The target was thymidylate kinase from Nitrobacter hamburgensis, an enzyme that phosphorylates thymidine monophosphate. The site was a mostly helical surface, largely nonpolar apart from a pair of neighbouring aspartates and a few other polar residues. All structures and binding effects described here were computed, and none was measured.

Target sequence: MTEAAPKVGLLRGRFITFEGGEGSGKSTQINILAERLNAAKLRAIVTREPGGSPGAEIIRHLVLSGMGKLLGAYAETLLFAAARDDHVHTVIKPALEQGIWVLCDRFADSTRAYQGRLGDVLPGVLNALERVTIGDLKPDLTVILDVPVEIGMQRAAVRRGSGAPDRFEAEDVAFHQKLRDAYRDIAASDPQRCVVIDANADVNTVAAGVWAALRDRVLVADSSTKVTRA

Starting binder, a 69-residue minibinder: MSRRERKRELRELLRVLQKHLDRVKEKLKKLLEENPDDPEARAEGVIIRVMIIEGLEELIRMVKEELKK

Co-folded model of the target and the binder:
Amino acid sequence: MTEAAPKVGLLRGRFITFEGGEGSGKSTQINILAERLNAAKLRAIVTREPGGSPGAEIIRHLVLSGMGKLLGAYAETLLFAAARDDHVHTVIKPALEQGIWVLCDRFADSTRAYQGRLGDVLPGVLNALERVTIGDLKPDLTVILDVPVEIGMQRAAVRRGSGAPDRFEAEDVAFHQKLRDAYRDIAASDPQRCVVIDANADVNTVAAGVWAALRDRVLVADSSTKVTRA
Amino acid sequence: MSRRERKRELRELLRVLQKHLDRVKEKLKKLLEENPDDPEARAEGVIIRVMIIEGLEELIRMVKEELKK
Repeated sequence: MTEAAPKVGLLRGRFITFEGGEGSGKSTQINILAERLNAAKLRAIVTREPGGSPGAEIIRHLVLSGMGKLLGAYAETLLFAAARDDHVHTVIKPALEQGIWVLCDRFADSTRAYQGRLGDVLPGVLNALERVTIGDLKPDLTVILDVPVEIGMQRAAVRRGSGAPDRFEAEDVAFHQKLRDAYRDIAASDPQRCVVIDANADVNTVAAGVWAALRDRVLVADSSTKVTRA
Repeated sequence: MSRRERKRELRELLRVLQKHLDRVKEKLKKLLEENPDDPEARAEGVIIRVMIIEGLEELIRMVKEELKK
């Protein structure tokens, strides 16, 4: 039995991010993973970006309503960075330092995908903003939930019902196809951090894949090394 | 959204922007105090942080103007 071994070497929490296009199932899978971690006696919180702290939630509202787009790509990017800065320092880092796992719905890879690959902001500016906001903070694992655009958009529309789509949900199919491609490219460029999971499957199948990836890449690694890398 | 709730949200937004600006300024100060191994890389880092500071100051100005309404 290995249930006790994963806990022996851990003094800090683990930071797990979920990425993917609209309707990929991030919220559902995060909650399932949180429940499994709690059942394994690992303290975990669920959070999201933009948002997660009171100030960052205000910026989330501003950006998703579309006002950030009217201000221009650079201003929108600065708002995302300010929100992330508040979220990281108010919620994420304090939790990790207390040994609490953080499961985050979107993080820096969303900025790389949405603003970097699809937007007008130069990669150099985005890299500099990351260095200022998150510094050395990196996810221990990034789960990319991959689903065909049509399936994802259909799922998002069903979940939204009669409500208005947010700023990014309102973009066309071509935008979402480029977004899907961007996430695949991000994963290919950082395969040790990222895992791509086929989310065009039932919820339990996807959840099993997420758990296997976390066990193999995060939990087994901790047991083998005894010490987390700085 | 009520006018009172909108102003409360704008004040919170201003707080978040100001804290972020202060952090960027602190990182710029630390960068300027270091002995650079690569002066061109430091110069680029300074320019980028000045750009960020100026952008944040403009956003703060816009929020303050909105608060006056």

The binder's first helix lay along the target's Gly55, Ile58, Ile59, Ala82, Asp85, Asp86, His89 and Val132. Its second helix met the target's Leu71, Tyr74, Leu78, Leu79 and the stretch from Ala128 to Val132. Each design was made from the best one so far, called the working design.

## Design 1: positions 12 and 20

The binder's first helix received lysine in place of Glu12, which touched target Gly55 and Ile58, and tyrosine in place of His20, which touched target Ala82 and hydrogen-bonded to Asp85. Predicted affinity hardly moved, and neither mutation was kept. Lysine still reached Ile58, while tyrosine spread onto target Ala81 and Leu129 and hydrogen-bonded to Thr133 instead, so gains and losses may have cancelled.

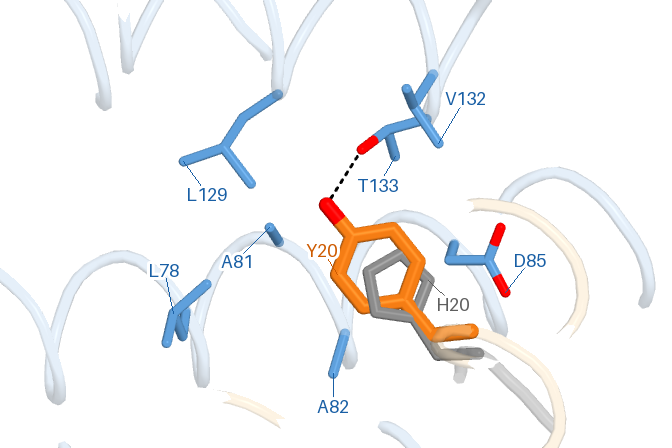
Tyrosine (orange) in place of binder His20 (gray), with target residues including Asp85, Leu129 and Thr133 in blue. In every panel, a dashed line is a polar contact in that particular model; the text goes by what most predictions agree on, which may be fewer bonds.

## Design 2: positions 12 and 16

This design put asparagine in place of binder Glu12, beside target Gly55 and Ile58, and glutamine in place of binder Val16, which rested on target Gly55, Ala82 and Asp86. By the model, it was far less likely to bind, and it was dropped. No reliable binding arrangement emerged, leaving no contacts to explain the loss.

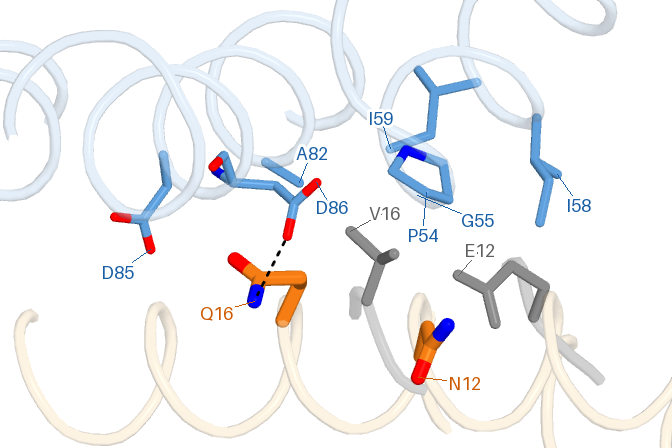
Glutamine in place of binder Val16 and asparagine in place of Glu12, with target Gly55, Ile58 and Asp86.

## Design 3: positions 13 and 49

The binder took tryptophan in place of Leu13, which touched target Ile59, and valine in place of second-helix Arg49, which lay on target Val132 near the similarly charged Arg131. Predicted affinity decreased, so the starting design stayed. Valine retained Val132, but tryptophan met target Ile58 and Leu62 and the binder sat differently, perhaps to accommodate the large ring.

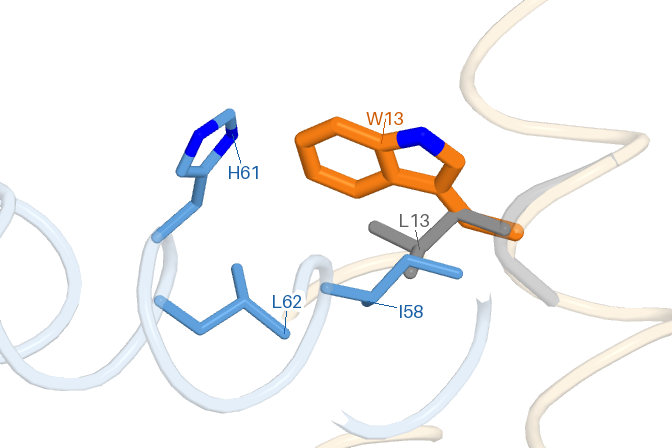
Tryptophan in place of binder Leu13 near target Ile58, His61 and Leu62, with the old binder overlaid on the new pose.

## Design 4: positions 23 and 49

Binder Arg23, on the first helix, formed a salt bridge with target Asp85 and touched His89. Tyrosine went in its place, along with tryptophan in place of binder Arg49, next to target Val132. A large decrease in predicted affinity ruled the pair out. Both rings reached Val132, and tryptophan also met target Ala128, but this probably could not repay the lost salt bridge.

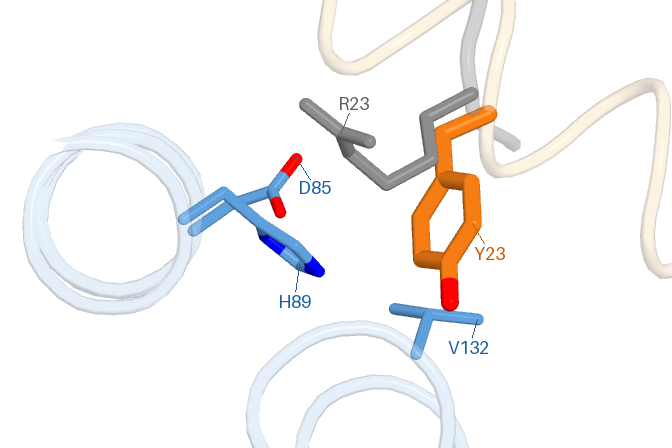
Tyrosine in place of binder Arg23, with target Asp85, His89 and Val132.

## Design 5: positions 13 and 56

Here the binder had isoleucine in place of Leu13, which contacted target Ile59, and tryptophan in place of second-helix Leu56, which only grazed target Leu78. The model rated it less likely to bind, and it was set aside. Isoleucine shifted to target Ile58. Tryptophan hydrogen-bonded to the Leu78 backbone and covered target Ala81 and Ala82, possibly displacing binder Val16 and His20, which both lost Ala82.

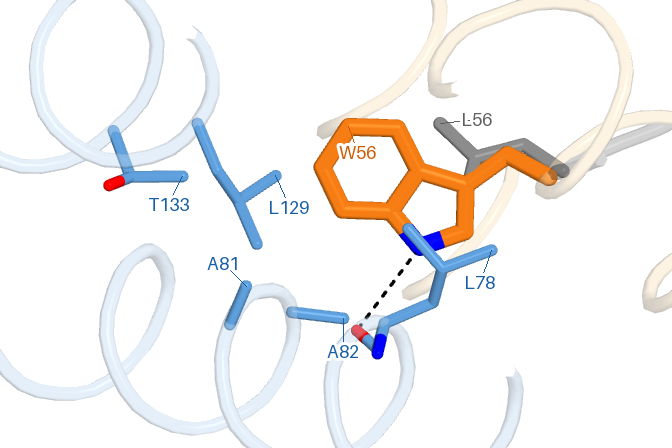
Tryptophan in place of binder Leu56, with target Leu78, Ala81 and Ala82.

## Design 6: positions 16 and 19

The first helix received threonine in place of Val16, which sat against target Gly55, Ala82 and Asp86, and asparagine in place of Lys19, which had no consistent partner. Predicted affinity increased, and this became the working design. Threonine kept Gly55 and Asp86, and asparagine brushed target Asp85. Binder Glu12 moved from target Gly55 to Pro54, and binder His20 lost its hydrogen bond. Threonine, valine-sized but polar, may better suit a neighbouring aspartate, although neither mutation was tested alone.

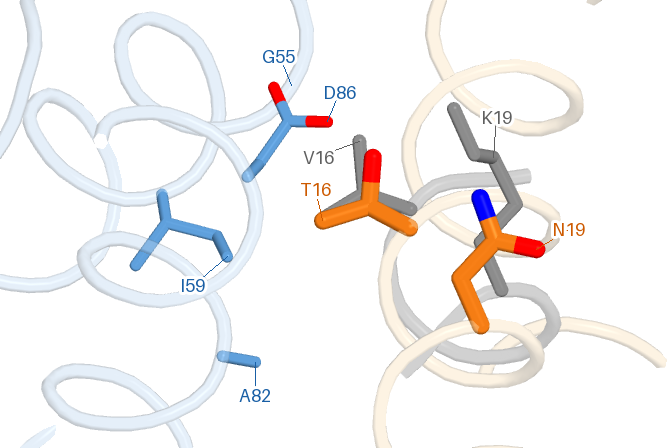
Threonine in place of binder Val16 and asparagine in place of Lys19, with target Gly55, Ala82 and Asp86.

## Design 7: positions 13 and 23

Tyrosine went in place of both binder Leu13, the contact for target Ile59, and binder Arg23, which paired with target Asp85 and touched His89 and Val132. Predicted affinity decreased sharply, and both were discarded. The binder could not be placed with confidence, though removal of the salt bridge was again a plausible cause.

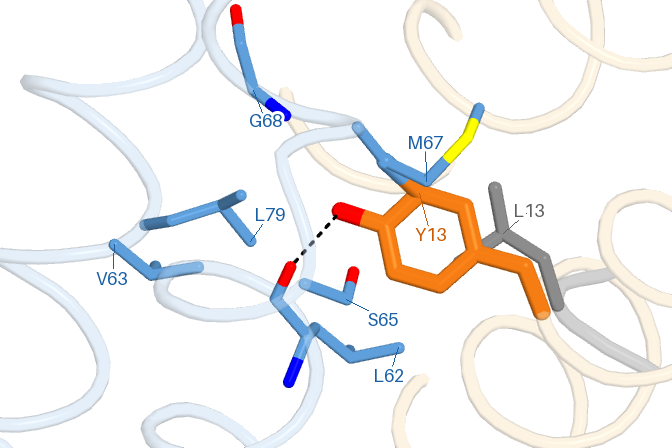
Tyrosine in place of binder Leu13, with target Leu62, Met67 and Leu79 and the old binder overlaid on the new pose.

## Design 8: position 52

The single mutation was tyrosine in place of second-helix Ile52, which touched target Val125 and Leu129 and hydrogen-bonded through its backbone to target Tyr74. The result was about as likely to bind, by the model, and isoleucine stayed. The ring reached target Leu78, Ala81, Leu129 and Val132, but binder Ile48 came away from target Gly124 and Val125, suggesting that one patch had been traded for another.

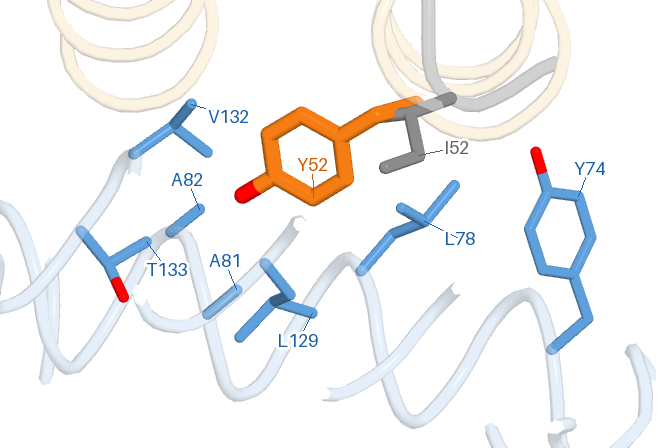
Tyrosine in place of binder Ile52, with target Leu78, Ala81, Leu129 and Val132.

## Design 9: positions 23 and 24

This binder carried histidine in place of Arg23, the partner of target Asp85, and tryptophan in place of Val24, which touched target Val132. Binding became far less likely in the model, and neither was retained. There was no dependable structure to inspect. Histidine, shorter and mostly neutral, would probably replace the salt bridge poorly, and tryptophan may have added crowding.

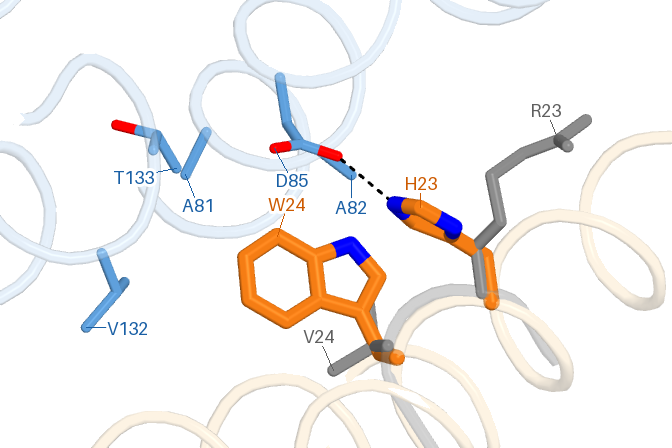
Tryptophan in place of binder Val24 and histidine in place of Arg23, with target Asp85 and Val132 and the old binder overlaid on the new pose.

## Design 10: positions 27 and 56

Isoleucine in place of first-helix Lys27, which lay on target Val132, accompanied tryptophan in place of binder Leu56, at the edge of target Leu78. Predicted affinity decreased, leaving the working design unchanged. Isoleucine touched target Arg131 and Val132, and tryptophan again bonded to the Leu78 backbone and covered target Ala81 and Ala82. Binder His20 lost Ala81, a second hint that this ring competed with the first helix for space.

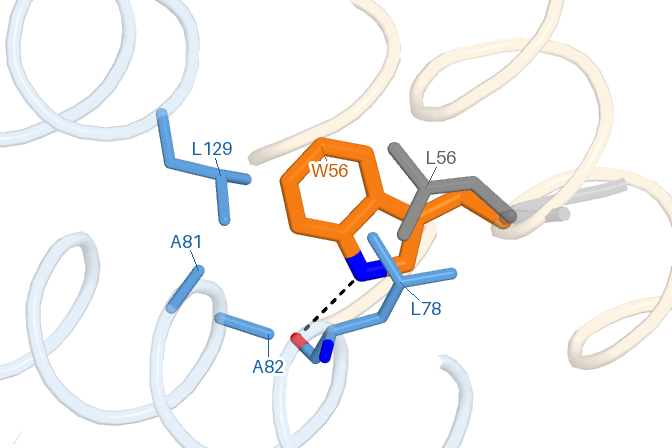
Tryptophan in place of binder Leu56, with target Leu78, Ala81, Ala82 and Leu129.

## Design 11: positions 9 and 23

The first helix took alanine in place of Glu9, which touched target Ile58, and asparagine in place of Arg23, which spanned target Asp85, His89 and Val132. By the model, this design was less likely to bind, and it was not kept. Alanine scarcely reached Ile58. Asparagine hydrogen-bonded to Asp85 and the Val132 backbone, but these neutral bonds may have been worth less than arginine's charge pairing and contact with His89.

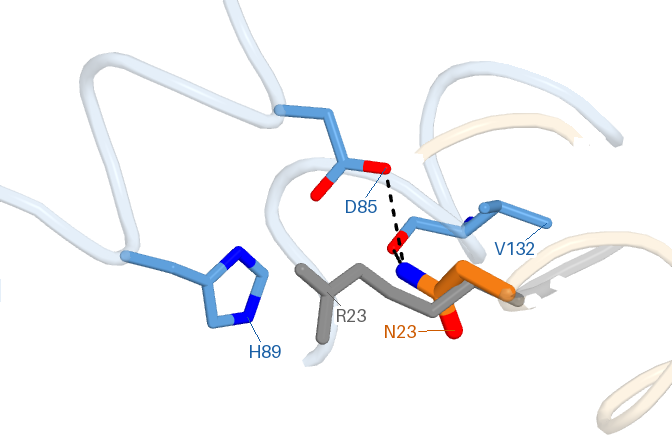
Asparagine in place of binder Arg23, with target Asp85, His89 and Val132.

## Design 12: position 48

Histidine was tried in place of second-helix Ile48, which rested on target Gly124 and Val125. This one mutation greatly decreased predicted affinity and was rejected. No trustworthy complex was obtained, so it could only be inferred that a polar ring suited this nonpolar patch poorly.

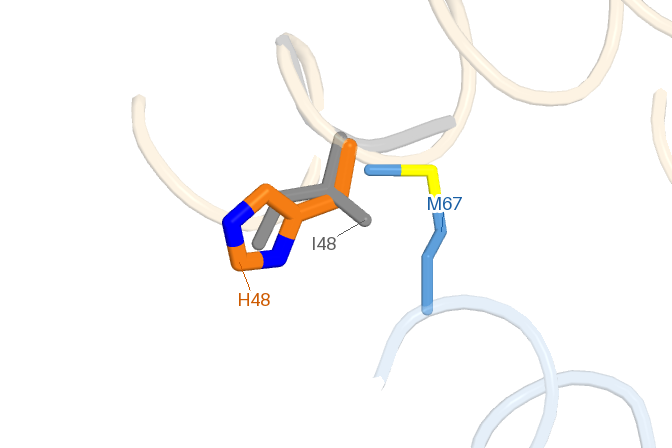
Histidine in place of binder Ile48, with target Met67 and the old binder overlaid on the new pose.

## Design 13: position 12

The binder received isoleucine in place of Glu12, which touched target Pro54 and Ile58 while holding its negative charge near target Asp86. An increase in predicted affinity made this the working design. Isoleucine kept both contacts, and binder His20 regained its hydrogen bond to target Asp85. The likely benefit was a hydrophobic side chain on a hydrophobic patch, with the repulsion gone. Removing the negative charge may not have sufficed, since the earlier pairs containing lysine or asparagine here brought no gain.

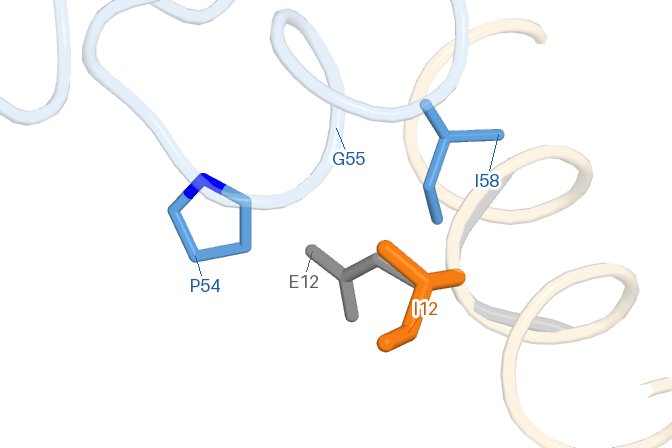
Isoleucine in place of binder Glu12, with target Pro54, Gly55 and Ile58.

## Design 14: positions 52 and 55

Leucine went in place of binder Ile52, which contacted target Tyr74, Leu78, Val125 and Leu129, and isoleucine in place of binder Gly55, which skimmed target Tyr74 and Leu78. The model found this design much less likely to bind, and it was abandoned. Its placement was uncertain. Glycine may have allowed a close approach that isoleucine blocked, but the two mutations could not be separated.

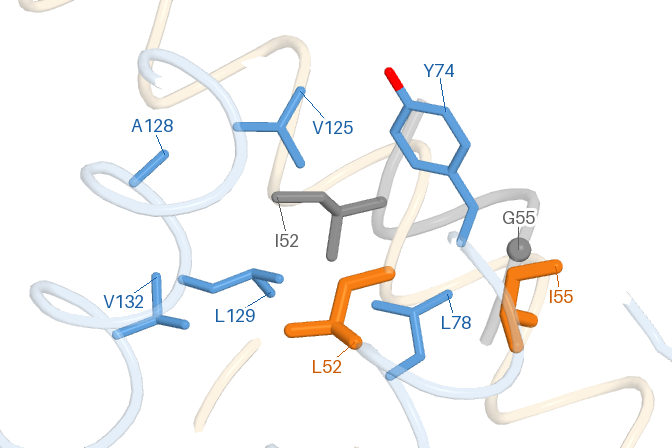
Leucine in place of binder Ile52 and isoleucine in place of binder Gly55, with target Tyr74, Leu78 and Leu129.

## Design 15: positions 13 and 56

The binder mutations were phenylalanine in place of Leu13, which touched target Ile59, and asparagine in place of Leu56, by now resting on target Leu78. Predicted affinity stayed about level, and neither was adopted. Phenylalanine reached target Ile58, Ile59, Leu62 and Leu79, whereas asparagine hardly met Leu78 and binder Ile12 lost target Pro54. These changes may have offset each other.

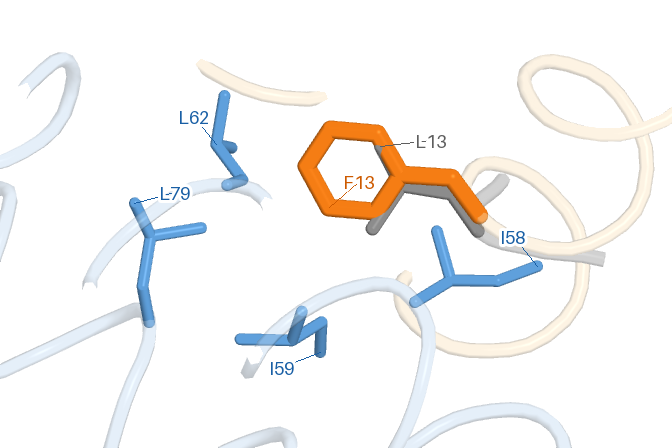
Phenylalanine in place of binder Leu13, with target Ile58, Ile59, Leu62 and Leu79.

## Design 16: position 62

This design had phenylalanine in place of second-helix Met62, which touched target Leu71. By the model, binding was about as likely as before, so methionine remained. The ring made no lasting target contact, suggesting that this position contributed little.

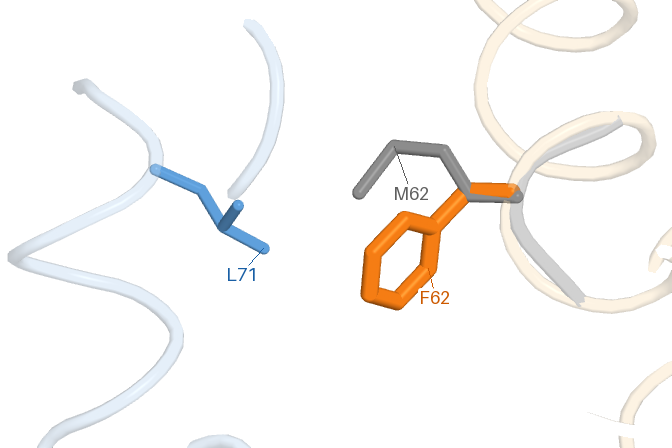
Phenylalanine in place of binder Met62, with target Leu71.

## Design 17: positions 27 and 49

The binder took alanine in place of Lys27, which touched target Val132, and tyrosine in place of Arg49, which lay on target Ala128 near Arg131. Predicted affinity increased slightly, and both entered the working design. Tyrosine covered Ala128 and Val132, while alanine only grazed Val132 and binder Val24 lost it. Relief of repulsion from Arg131 may have helped, although uncharged valine and tryptophan at position 49 had appeared in pairs that lowered predicted affinity.

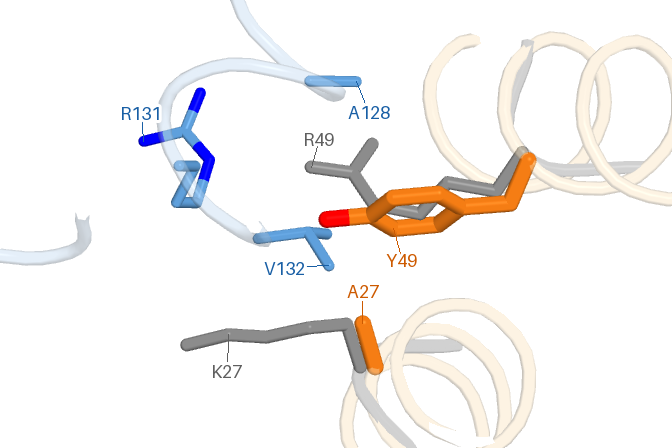
Tyrosine in place of binder Arg49 and alanine in place of Lys27, with target Ala128, Arg131 and Val132.

## Design 18: positions 48 and 51

Tryptophan went in place of both binder Ile48, on target Gly124 and Val125, and binder Met51, whose backbone hydrogen-bonded to target Tyr74. There was no clear change in predicted affinity, and the working design stood. Binder Trp48 kept its partners and added target Leu122, so this patch apparently tolerated a large, mostly nonpolar ring. Binder Trp51 preserved the backbone bond.

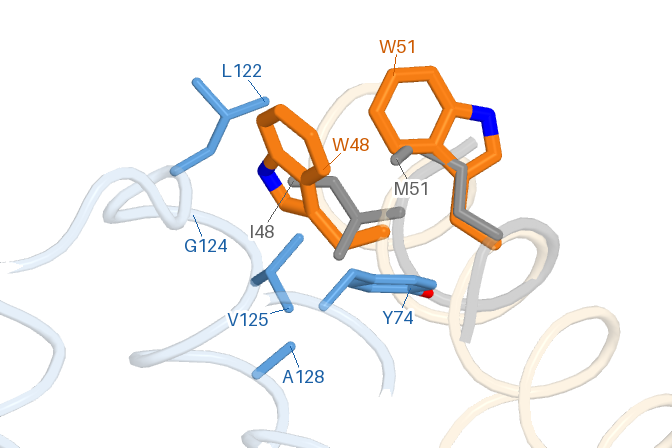
Tryptophan in place of binder Ile48 and Met51, with target Tyr74, Leu122, Gly124 and Val125.

## The final design

The best overall was design 17, with a confidently modelled interface and predicted affinity far above the start. It carried isoleucine in place of Glu12, threonine in place of Val16, asparagine in place of Lys19, alanine in place of Lys27 and tyrosine in place of Arg49.

Final sequence: MSRRERKRELRILLRTLQNHLDRVKEALKKLLEENPDDPEARAEGVIIYVMIIEGLEELIRMVKEELKK

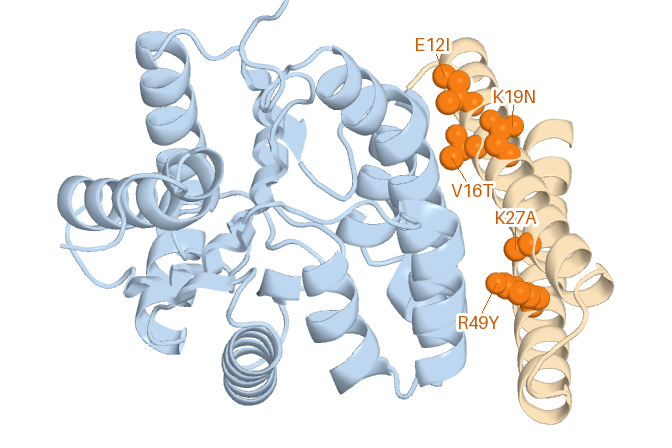
The whole final complex, with the target pale blue, the binder pale orange and the side chains that differ from the start as orange spheres.

On the binder's first helix, the predictions favored hydrophobic residues at positions 12 and 13 against target Pro54, Ile58 and Ile59, and a small polar threonine at 16 beside target Asp86, tested together with asparagine at 19. Binder His20 and Arg23 engaged target Asp85. Every design lacking that arginine lost predicted affinity, though each also carried a second mutation.

On the second helix, they favored nonpolar side chains at 48 and 52 over target Gly124, Val125, Leu129 and Leu78, with the unvaried binder Leu59 covering target Leu78 and Leu79. Tyrosine at 49, paired with alanine at 27, was slightly preferred. The predictions argued against histidine at binder position 48 and, on evidence from pairs only, tryptophan at 56, glutamine at 16 and bulk at 55. Large rings often added contacts without raising predicted affinity, so matching the local charge and polarity appeared to matter more than size.